Interviewer: The target is a Bacillaceae protein containing a bacterial bifunctional deaminase-reductase C-terminal domain. Its sequence is: MGKVVLYIAQSLDGYISREDGSIDWLWDGQESGTDYGFETFFNQMDTVILGRKTYEQILELTSEFPYQYKDVYVVSRTKEGHDSYATFIQPEQILPLLNVLKADKNIWLVGGAQLIDHFVSMGLIDEYHLAIQPTLIGSGISLFKPHQKEQQLDLLKTEKFDDGMIVLTYQLK

The binder is a nanobody that starts as: QLQLVESGGGLVQAGGSMRLSCAASRNTSSFPMGWHRQAPGKQRELVAKIGRDSTSYADSVKGRFTISRDNTKNTVYLQMNSLKVEDTAVYYCAAYVNQVRLSWWGQGTQVTVSS

The two are predicted to dock like this:
Amino acid sequence: MGKVVLYIAQSLDGYISREDGSIDWLWDGQESGTDYGFETFFNQMDTVILGRKTYEQILELTSEFPYQYKDVYVVSRTKEGHDSYATFIQPEQILPLLNVLKADKNIWLVGGAQLIDHFVSMGLIDEYHLAIQPTLIGSGISLFKPHQKEQQLDLLKTEKFDDGMIVLTYQLK
Amino acid sequence: QLQLVESGGGLVQAGGSMRLSCAASRNTSSFPMGWHRQAPGKQRELVAKIGRDSTSYADSVKGRFTISRDNTKNTVYLQMNSLKVEDTAVYYCAAYVNQVRLSWWGQGTQVTVSS
């Protein structure tokens, strides 16, 4: 059986971005010679699901879509069909799609915040890979919204890095 | 596409000063920017990083180098003072969009510090 995996960074105080979407506080590990295990994780993924805004932002910044060799799905209420890289789906199509894909496919849920909230509220995330930046940013867009149903998790793995980053891997019970 | 172009490098005597510029083709105010350098025969290393309200420096340059940004010009600067021969390297500008695990790099500008 395949898994839906959330792989994302957050501040120590639980934010994935500032209120305006800025991630100016989010440093990478390339200066310390680590990708925090991302390449290994990415190679195990078959499918990428992301929100329309996140997709458009990546397209604006890149000459080639970086996930183009994976099956790419973009959640949008306004776009249909597909383009060079991605298949567009409506939010109502998420559950039927996952029922088909999880037979033998691993799925990376990239973001953004509203799409993550939707997946969390429906209990659709099988594994949480959380990179905790050693930074308090004081306010922003929370990874986990209030009003979420209580959900129990099992700890699978912890990794500590010399720059103060910690990666936590949890599994939904 | 986001493109980064460094300028301002060249030859300078030890003890001198130099300012590097990194022009971005798009607004970069929402993610961190940085300067790295690679000396001959060495690995590329971080020199300085800048976010919205924060900066970070390698120990070897603290007190001598200052990173700054002008978001109205989409430009990041590295002011280098009290230069040493050990500062000789190719300097690269970088932008990081780490939530999607991407980074962009310029082509680099040579800084040569003579004794």

Where does it sit?

Designer: With both chains numbered sequentially, not by an antibody scheme, CDR1 and CDR2 meet the target stretch from R18 to E31. CDR3 reaches toward target I8 and A9, and the binder's N-terminus lies along target E60 to S63. Every structure and binding effect here is computed by a predictive model, not measured.

Interviewer: In CDR1, R26 hydrogen-bonds to the backbone of target E60. What does R26N do?

Designer: The modelled interface stays about the same. Asparagine only grazes target E60, so that hydrogen bond seems dispensable. The mutation is not kept.

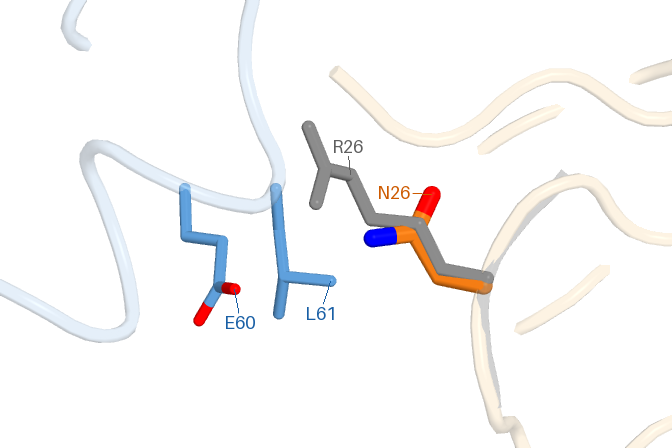
R26N beside target E60 and L61, with the old side chain gray, the new one orange and target residues blue. Here and below, any dashes link polar atoms that lie close in one sampled model; some don't hold up in repeat predictions, and the text doesn't count them.

Interviewer: F31, also in CDR1, lightly contacts target S22, I23, D24 and L61. What about F31S?

Designer: The modelled interface deteriorates sharply, and the binder has no reliable placement. Such light contacts hardly explain that, but the ring may support the loop's shape.

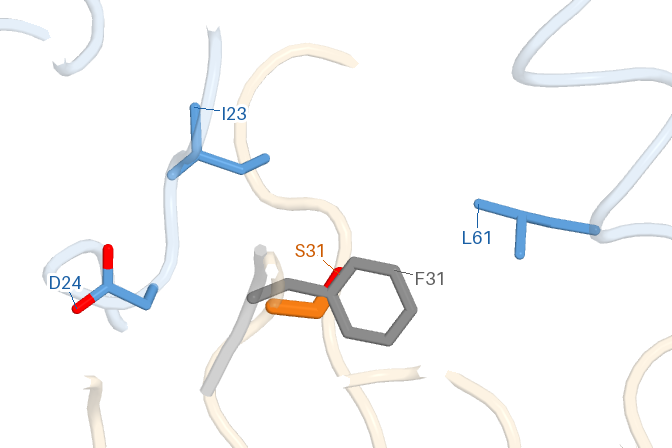
F31S with target I23, D24 and L61.

Interviewer: Its neighbor P32 rests against target D24 and W27. How does P32K fare?

Designer: The modelled interface deteriorates. Lysine still meets target D24 and hydrogen-bonds to the backbone of target L26, and new polar contacts appear elsewhere. However, binder K49 loses its packing against target W27, as does binder R52 against target D24. The close fit around proline may matter more than the added bonds.

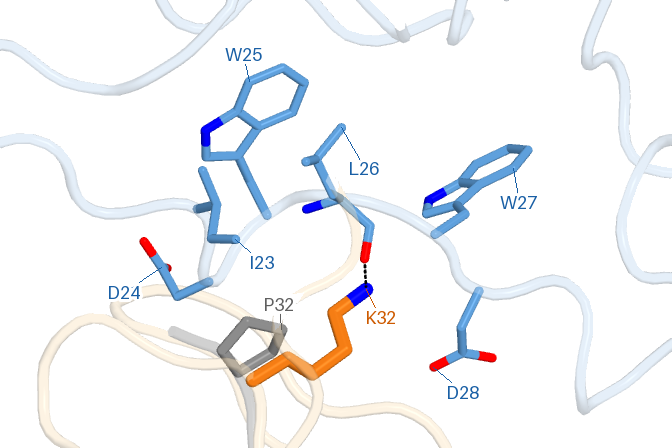
P32K with the target loop from I23 to D28.

Interviewer: G51 in CDR2 brushes target D24 and W27. What happens with G51K?

Designer: There is a large deterioration in the modelled interface, with no trustworthy pose. Lysine probably lacks room, or the loop needs glycine's backbone freedom.

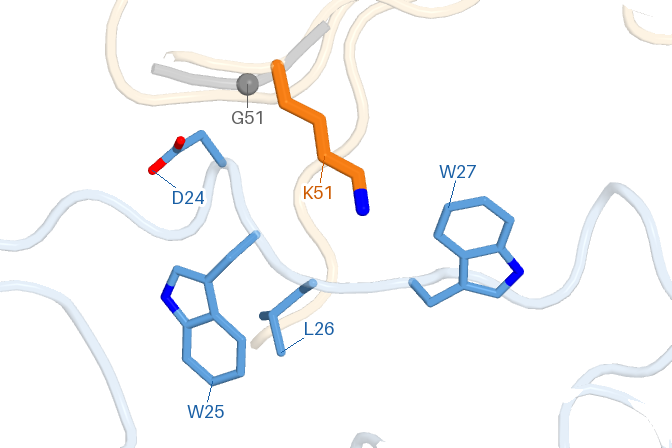
G51K with target D24, W25, L26 and W27.

Interviewer: P32H+N98H+W104H changes that proline and two CDR3 residues. N98 contacts target L26 and D28, W104 contacts target L61 and T62, and each bonds to the target backbone. What is the result?

Designer: The modelled interface deteriorates badly, leaving no dependable contacts to inspect. Three separate patches change together, so no single histidine can be blamed.

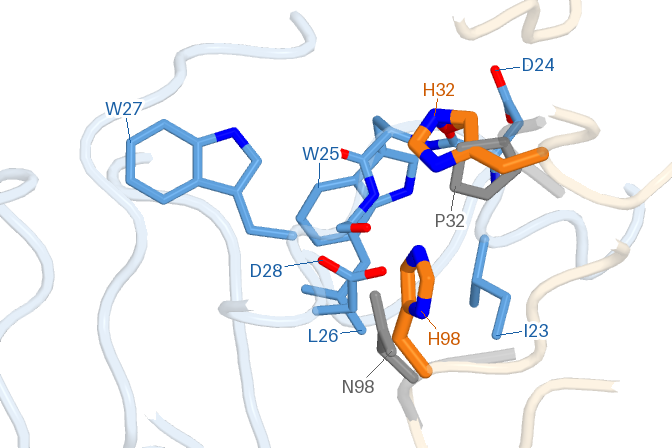
P32H and N98H with target I23 through D28.

Interviewer: D53 in CDR2 makes faint contact with target D24. What does D53Y bring?

Designer: The modelled interface improves, and this mutant becomes the best design so far. Tyrosine lies against target R18. Aromatic rings pair well with arginine's flat charged group, and removing a negative charge near target D24 may also help.

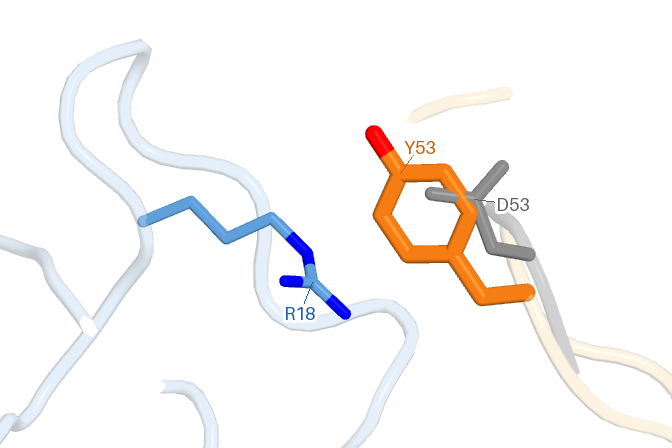
D53Y with target R18.

Interviewer: With Y53 carried forward, what about S30A? This CDR1 serine touches target S22, and its backbone bonds to target S22, I23 and D24.

Designer: The modelled interface is essentially unchanged, so serine stays. Alanine makes the same contacts, presumably because the hydrogen bonds come from the main chain and need no hydroxyl.

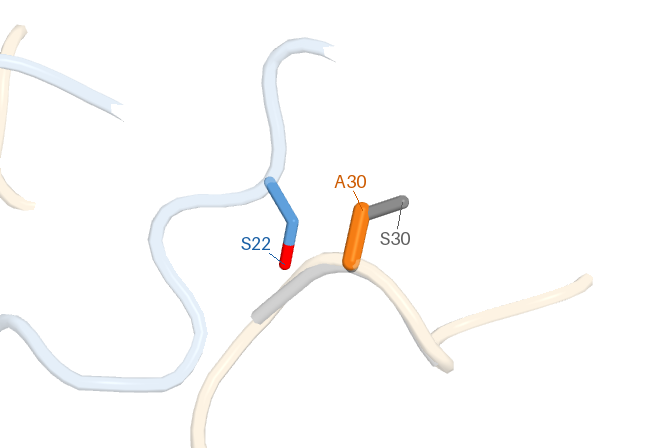
S30A with target S22.

Interviewer: In CDR2, K49 touches target W27 and forms a salt bridge with target E31, while R52 forms one with target D20. In CDR3, R101 meets target F38 and the backbone of target D35. What does K49F+R52V+R101I do?

Designer: The modelled interface deteriorates steeply, and no convincing arrangement emerges. Losing two salt bridges to an acidic surface is a plausible cause, though the mutations are not separated.

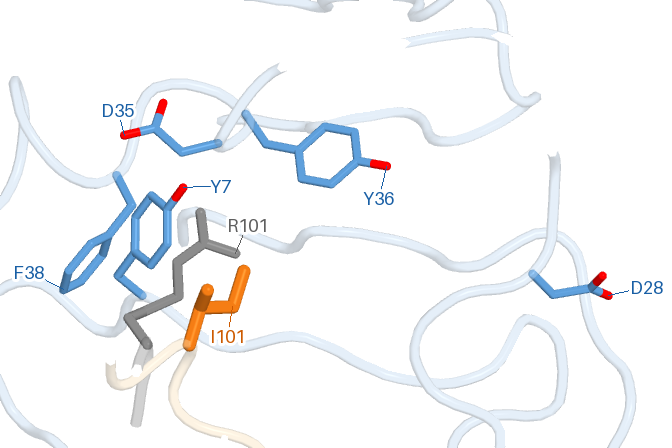
R101I with target Y7, D28, D35, Y36 and F38.

Interviewer: Binder N98 bonds to the backbone of target L26 and lies against target D28. And N98D?

Designer: Here the modelled interface deteriorates. Aspartate touches both residues but cannot donate the hydrogen bond, and its negative charge is probably repelled by target D28.

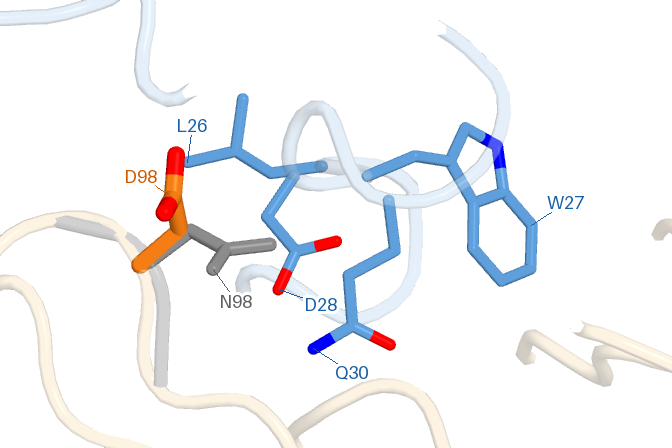
N98D with target L26, W27, D28 and Q30.

Interviewer: Consider S30R+S54Y+N98Y. Binder S30 runs along target S22 to D24, S54 in CDR2 skims target W27, and binder N98 meets target L26 and D28.

Designer: The modelled interface deteriorates greatly, and the binder's position becomes uncertain. Three larger side chains may crowd the same target loop, but their individual effects are unknown.

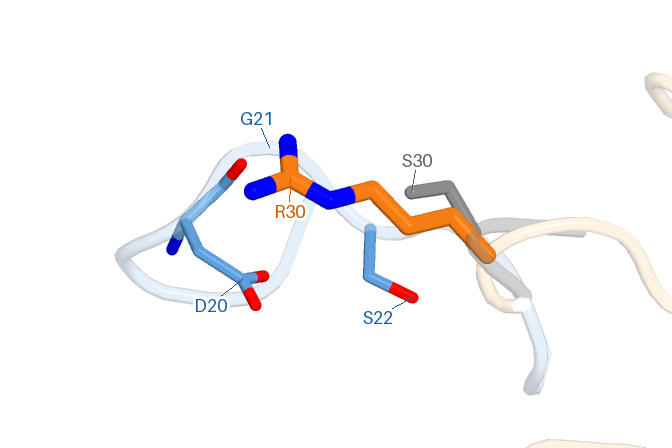
S30R, laid onto the earlier design's pose, with target D20, G21 and S22.

Interviewer: What if binder R101, which contacts target D35 and F38, changes alone, as R101F?

Designer: The modelled interface holds level, and arginine is retained. Phenylalanine gives up the backbone hydrogen bond and nestles among target Y7, F38 and W108. Aromatic packing apparently makes up for the lost polar contact.

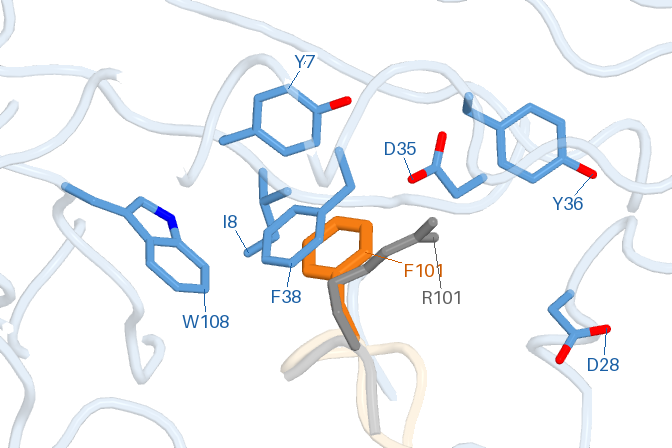
R101F with target Y7, D35, F38 and W108.

Interviewer: How about P32I+I50Y+R101Y? Binder P32 sits against target D24 and W27, I50 in CDR2 just reaches target W27, and binder R101 meets target D35 and F38.

Designer: A severe deterioration of the modelled interface follows, without a credible pose. Since position 101 tolerates phenylalanine, suspicion falls more on the other two mutations, though neither is isolated.

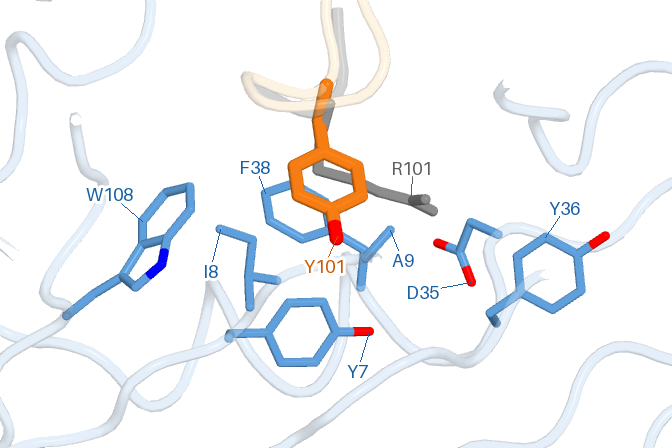
R101Y with target Y7, Y36, F38 and W108.

Interviewer: R26L+K49V+R101W replaces the binder residues that contact target E60, target W27 and E31, and target D35 and F38, respectively. What happens?

Designer: The modelled interface deteriorates drastically, and the binder cannot be placed with confidence. Removing three positive charges may suit this acidic site poorly, and tryptophan's bulk could contribute.

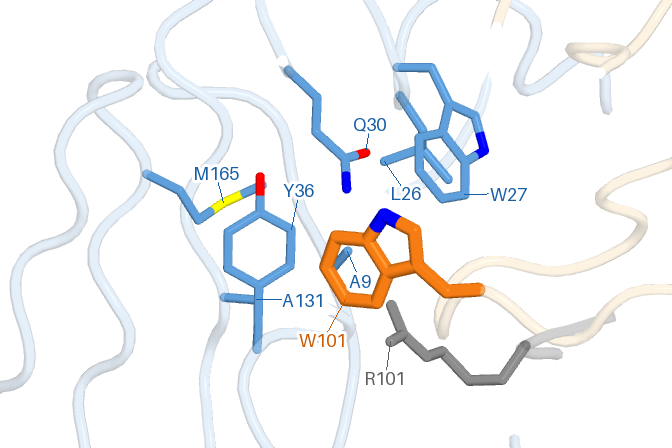
R101W with target A9, L26, W27, Q30 and Y36.

Interviewer: V97 in CDR3 leans on target I23. What comes of V97D?

Designer: The modelled interface improves, so D97 joins Y53 in the best design so far. Aspartate still touches target I23, while binder N98 loses its bond to target L26 and binder W104 its packing against target T62. These contacts do not explain the gain.

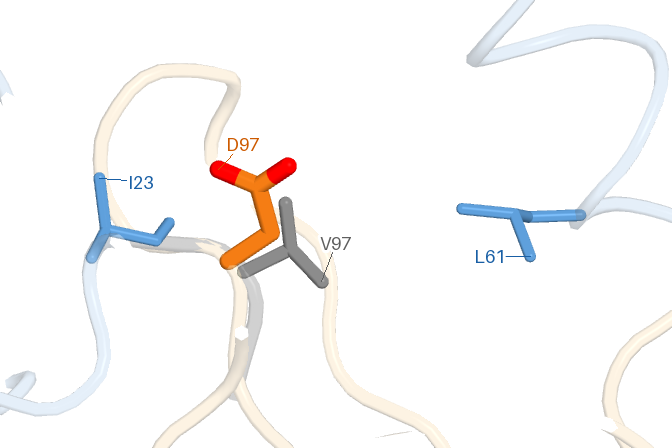
V97D with target I23 and L61.

Interviewer: M33 in CDR1 has only a glancing contact with target W27. What about M33I?

Designer: Little changes in the modelled interface, and methionine remains. Isoleucine makes no consistent target contact, suggesting that this position contributes little directly.

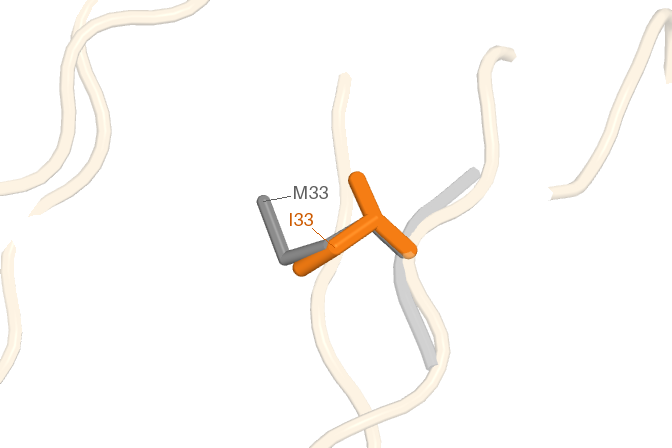
M33I, with no target residue close enough to be drawn.

Interviewer: Binder R26 now only brushes target E60 and L61, binder S30 follows target S22 to D24, and Y96 in CDR3 rests on target D28. How does R26H+S30H+Y96A fare?

Designer: The modelled interface improves, and all three mutations enter the best design so far. H26 fits against target E60 and L61. H30 touches target S22 and keeps the backbone bonds to target I23 and D24, while A96 just grazes target I23. Closer CDR1 packing or reduced bulk in CDR3 could be responsible, but the credit belongs to the set.

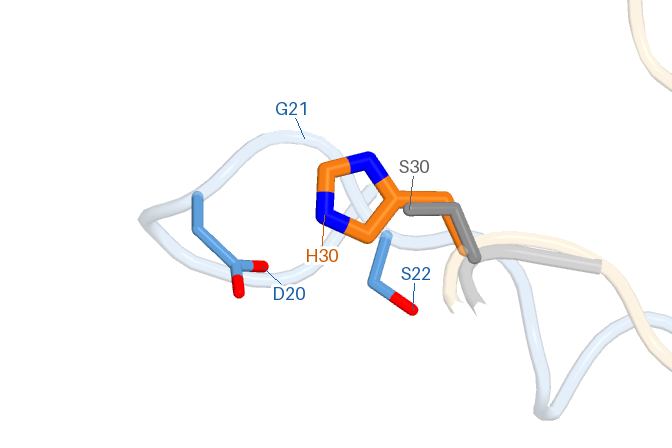
S30H with target D20, G21 and S22.

Interviewer: Take K49R+R52Q+S56Y, all in CDR2. K49 meets target W27 and E31, R52 bridges to target D20 and touches target R18 and D24, and S56 has no stable contact.

Designer: The modelled interface deteriorates. R49 preserves lysine's contacts, and Y56 scarcely reaches target E31. Q52 hydrogen-bonds to target S22 and, through its backbone, target D24, but the salt bridge to target D20 is gone. That loss is a likely contributor, although this mutant does not isolate it.

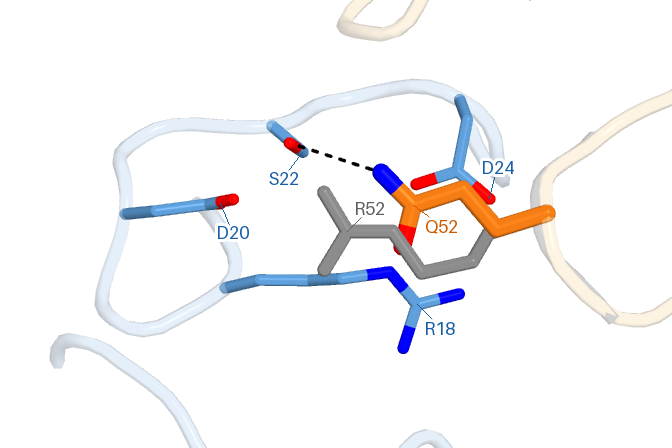
R52Q with target R18, D20, S22 and D24.

Interviewer: Q99 in CDR3 contacts target I8, A9 and L26 and bonds to the backbones of target A9 and I16. Binder K49 bridges to target E31, and binder G51 lies near target D24 and W27. What does K49L+G51S+Q99D do?

Designer: The modelled interface deteriorates heavily, with no well-defined pose. Leucine cannot form the salt bridge, serine may crowd the glycine position, and aspartate lacks glutamine's reach and hydrogen-bond donor. Any of these could matter.

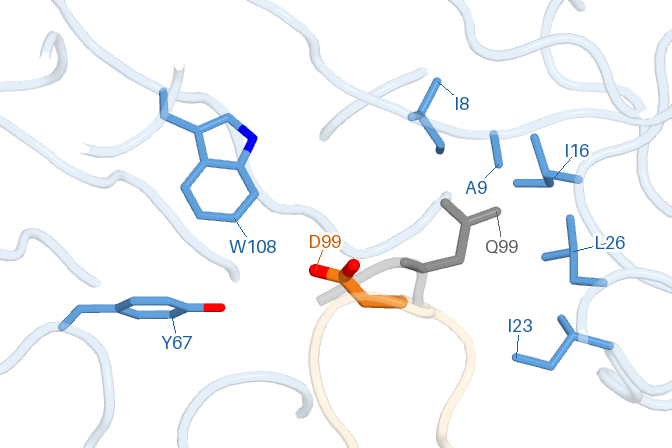
Q99D with target I8, A9, I16 and L26.

Interviewer: Which design is best overall?

Designer: The one carrying R26H+S30H+D53Y+Y96A+V97D. Its modelled interface improves greatly over the start and is predicted with confidence. Its sequence is: QLQLVESGGGLVQAGGSMRLSCAASHNTSHFPMGWHRQAPGKQRELVAKIGRYSTSYADSVKGRFTISRDNTKNTVYLQMNSLKVEDTAVYYCAAADNQVRLSWWGQGTQVTVSS

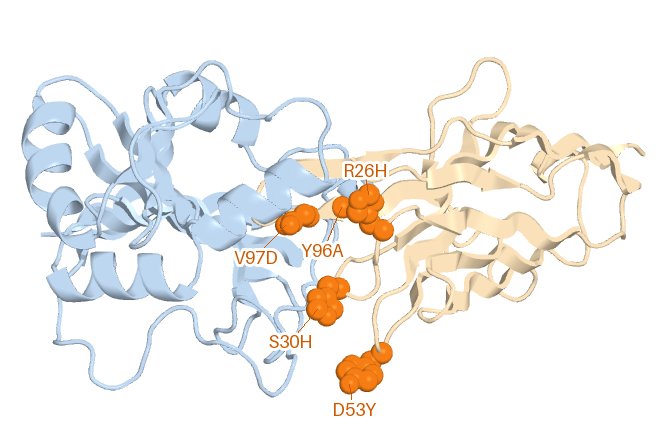
The whole final complex, with the target pale blue, the binder pale orange and the side chains that differ from the start as orange spheres.

Interviewer: So what does this target want from a binder?

Designer: The predictions favor a binder that hydrogen-bonds to its backbone. Binder Q1, L2 and W104 engage target E60 and L61, position 30 pairs with target I23 and D24, and the amide of binder Q99 reaches target A9 and I16. They also favor positive side chains at binder 49 and 52, facing target E31 and D20, although the evidence for 49, 52, 99 and 104 comes only from contacts and combined mutations.

Around those anchors, they favor phenylalanine at binder 31, proline at 32, glycine at 51, and tyrosine at 53 against target R18. Aspartate at binder 97 is preferred for unclear reasons, and histidines at 26 and 30 with alanine at 96 are preferred as a group. Position 101 accepts arginine or phenylalanine.

The predictions argue against serine at binder 31, lysine at 32 or 51, and a negative charge at 98 beside target D28. They also disfavor trading several of the binder's positive charges for hydrophobic side chains at once.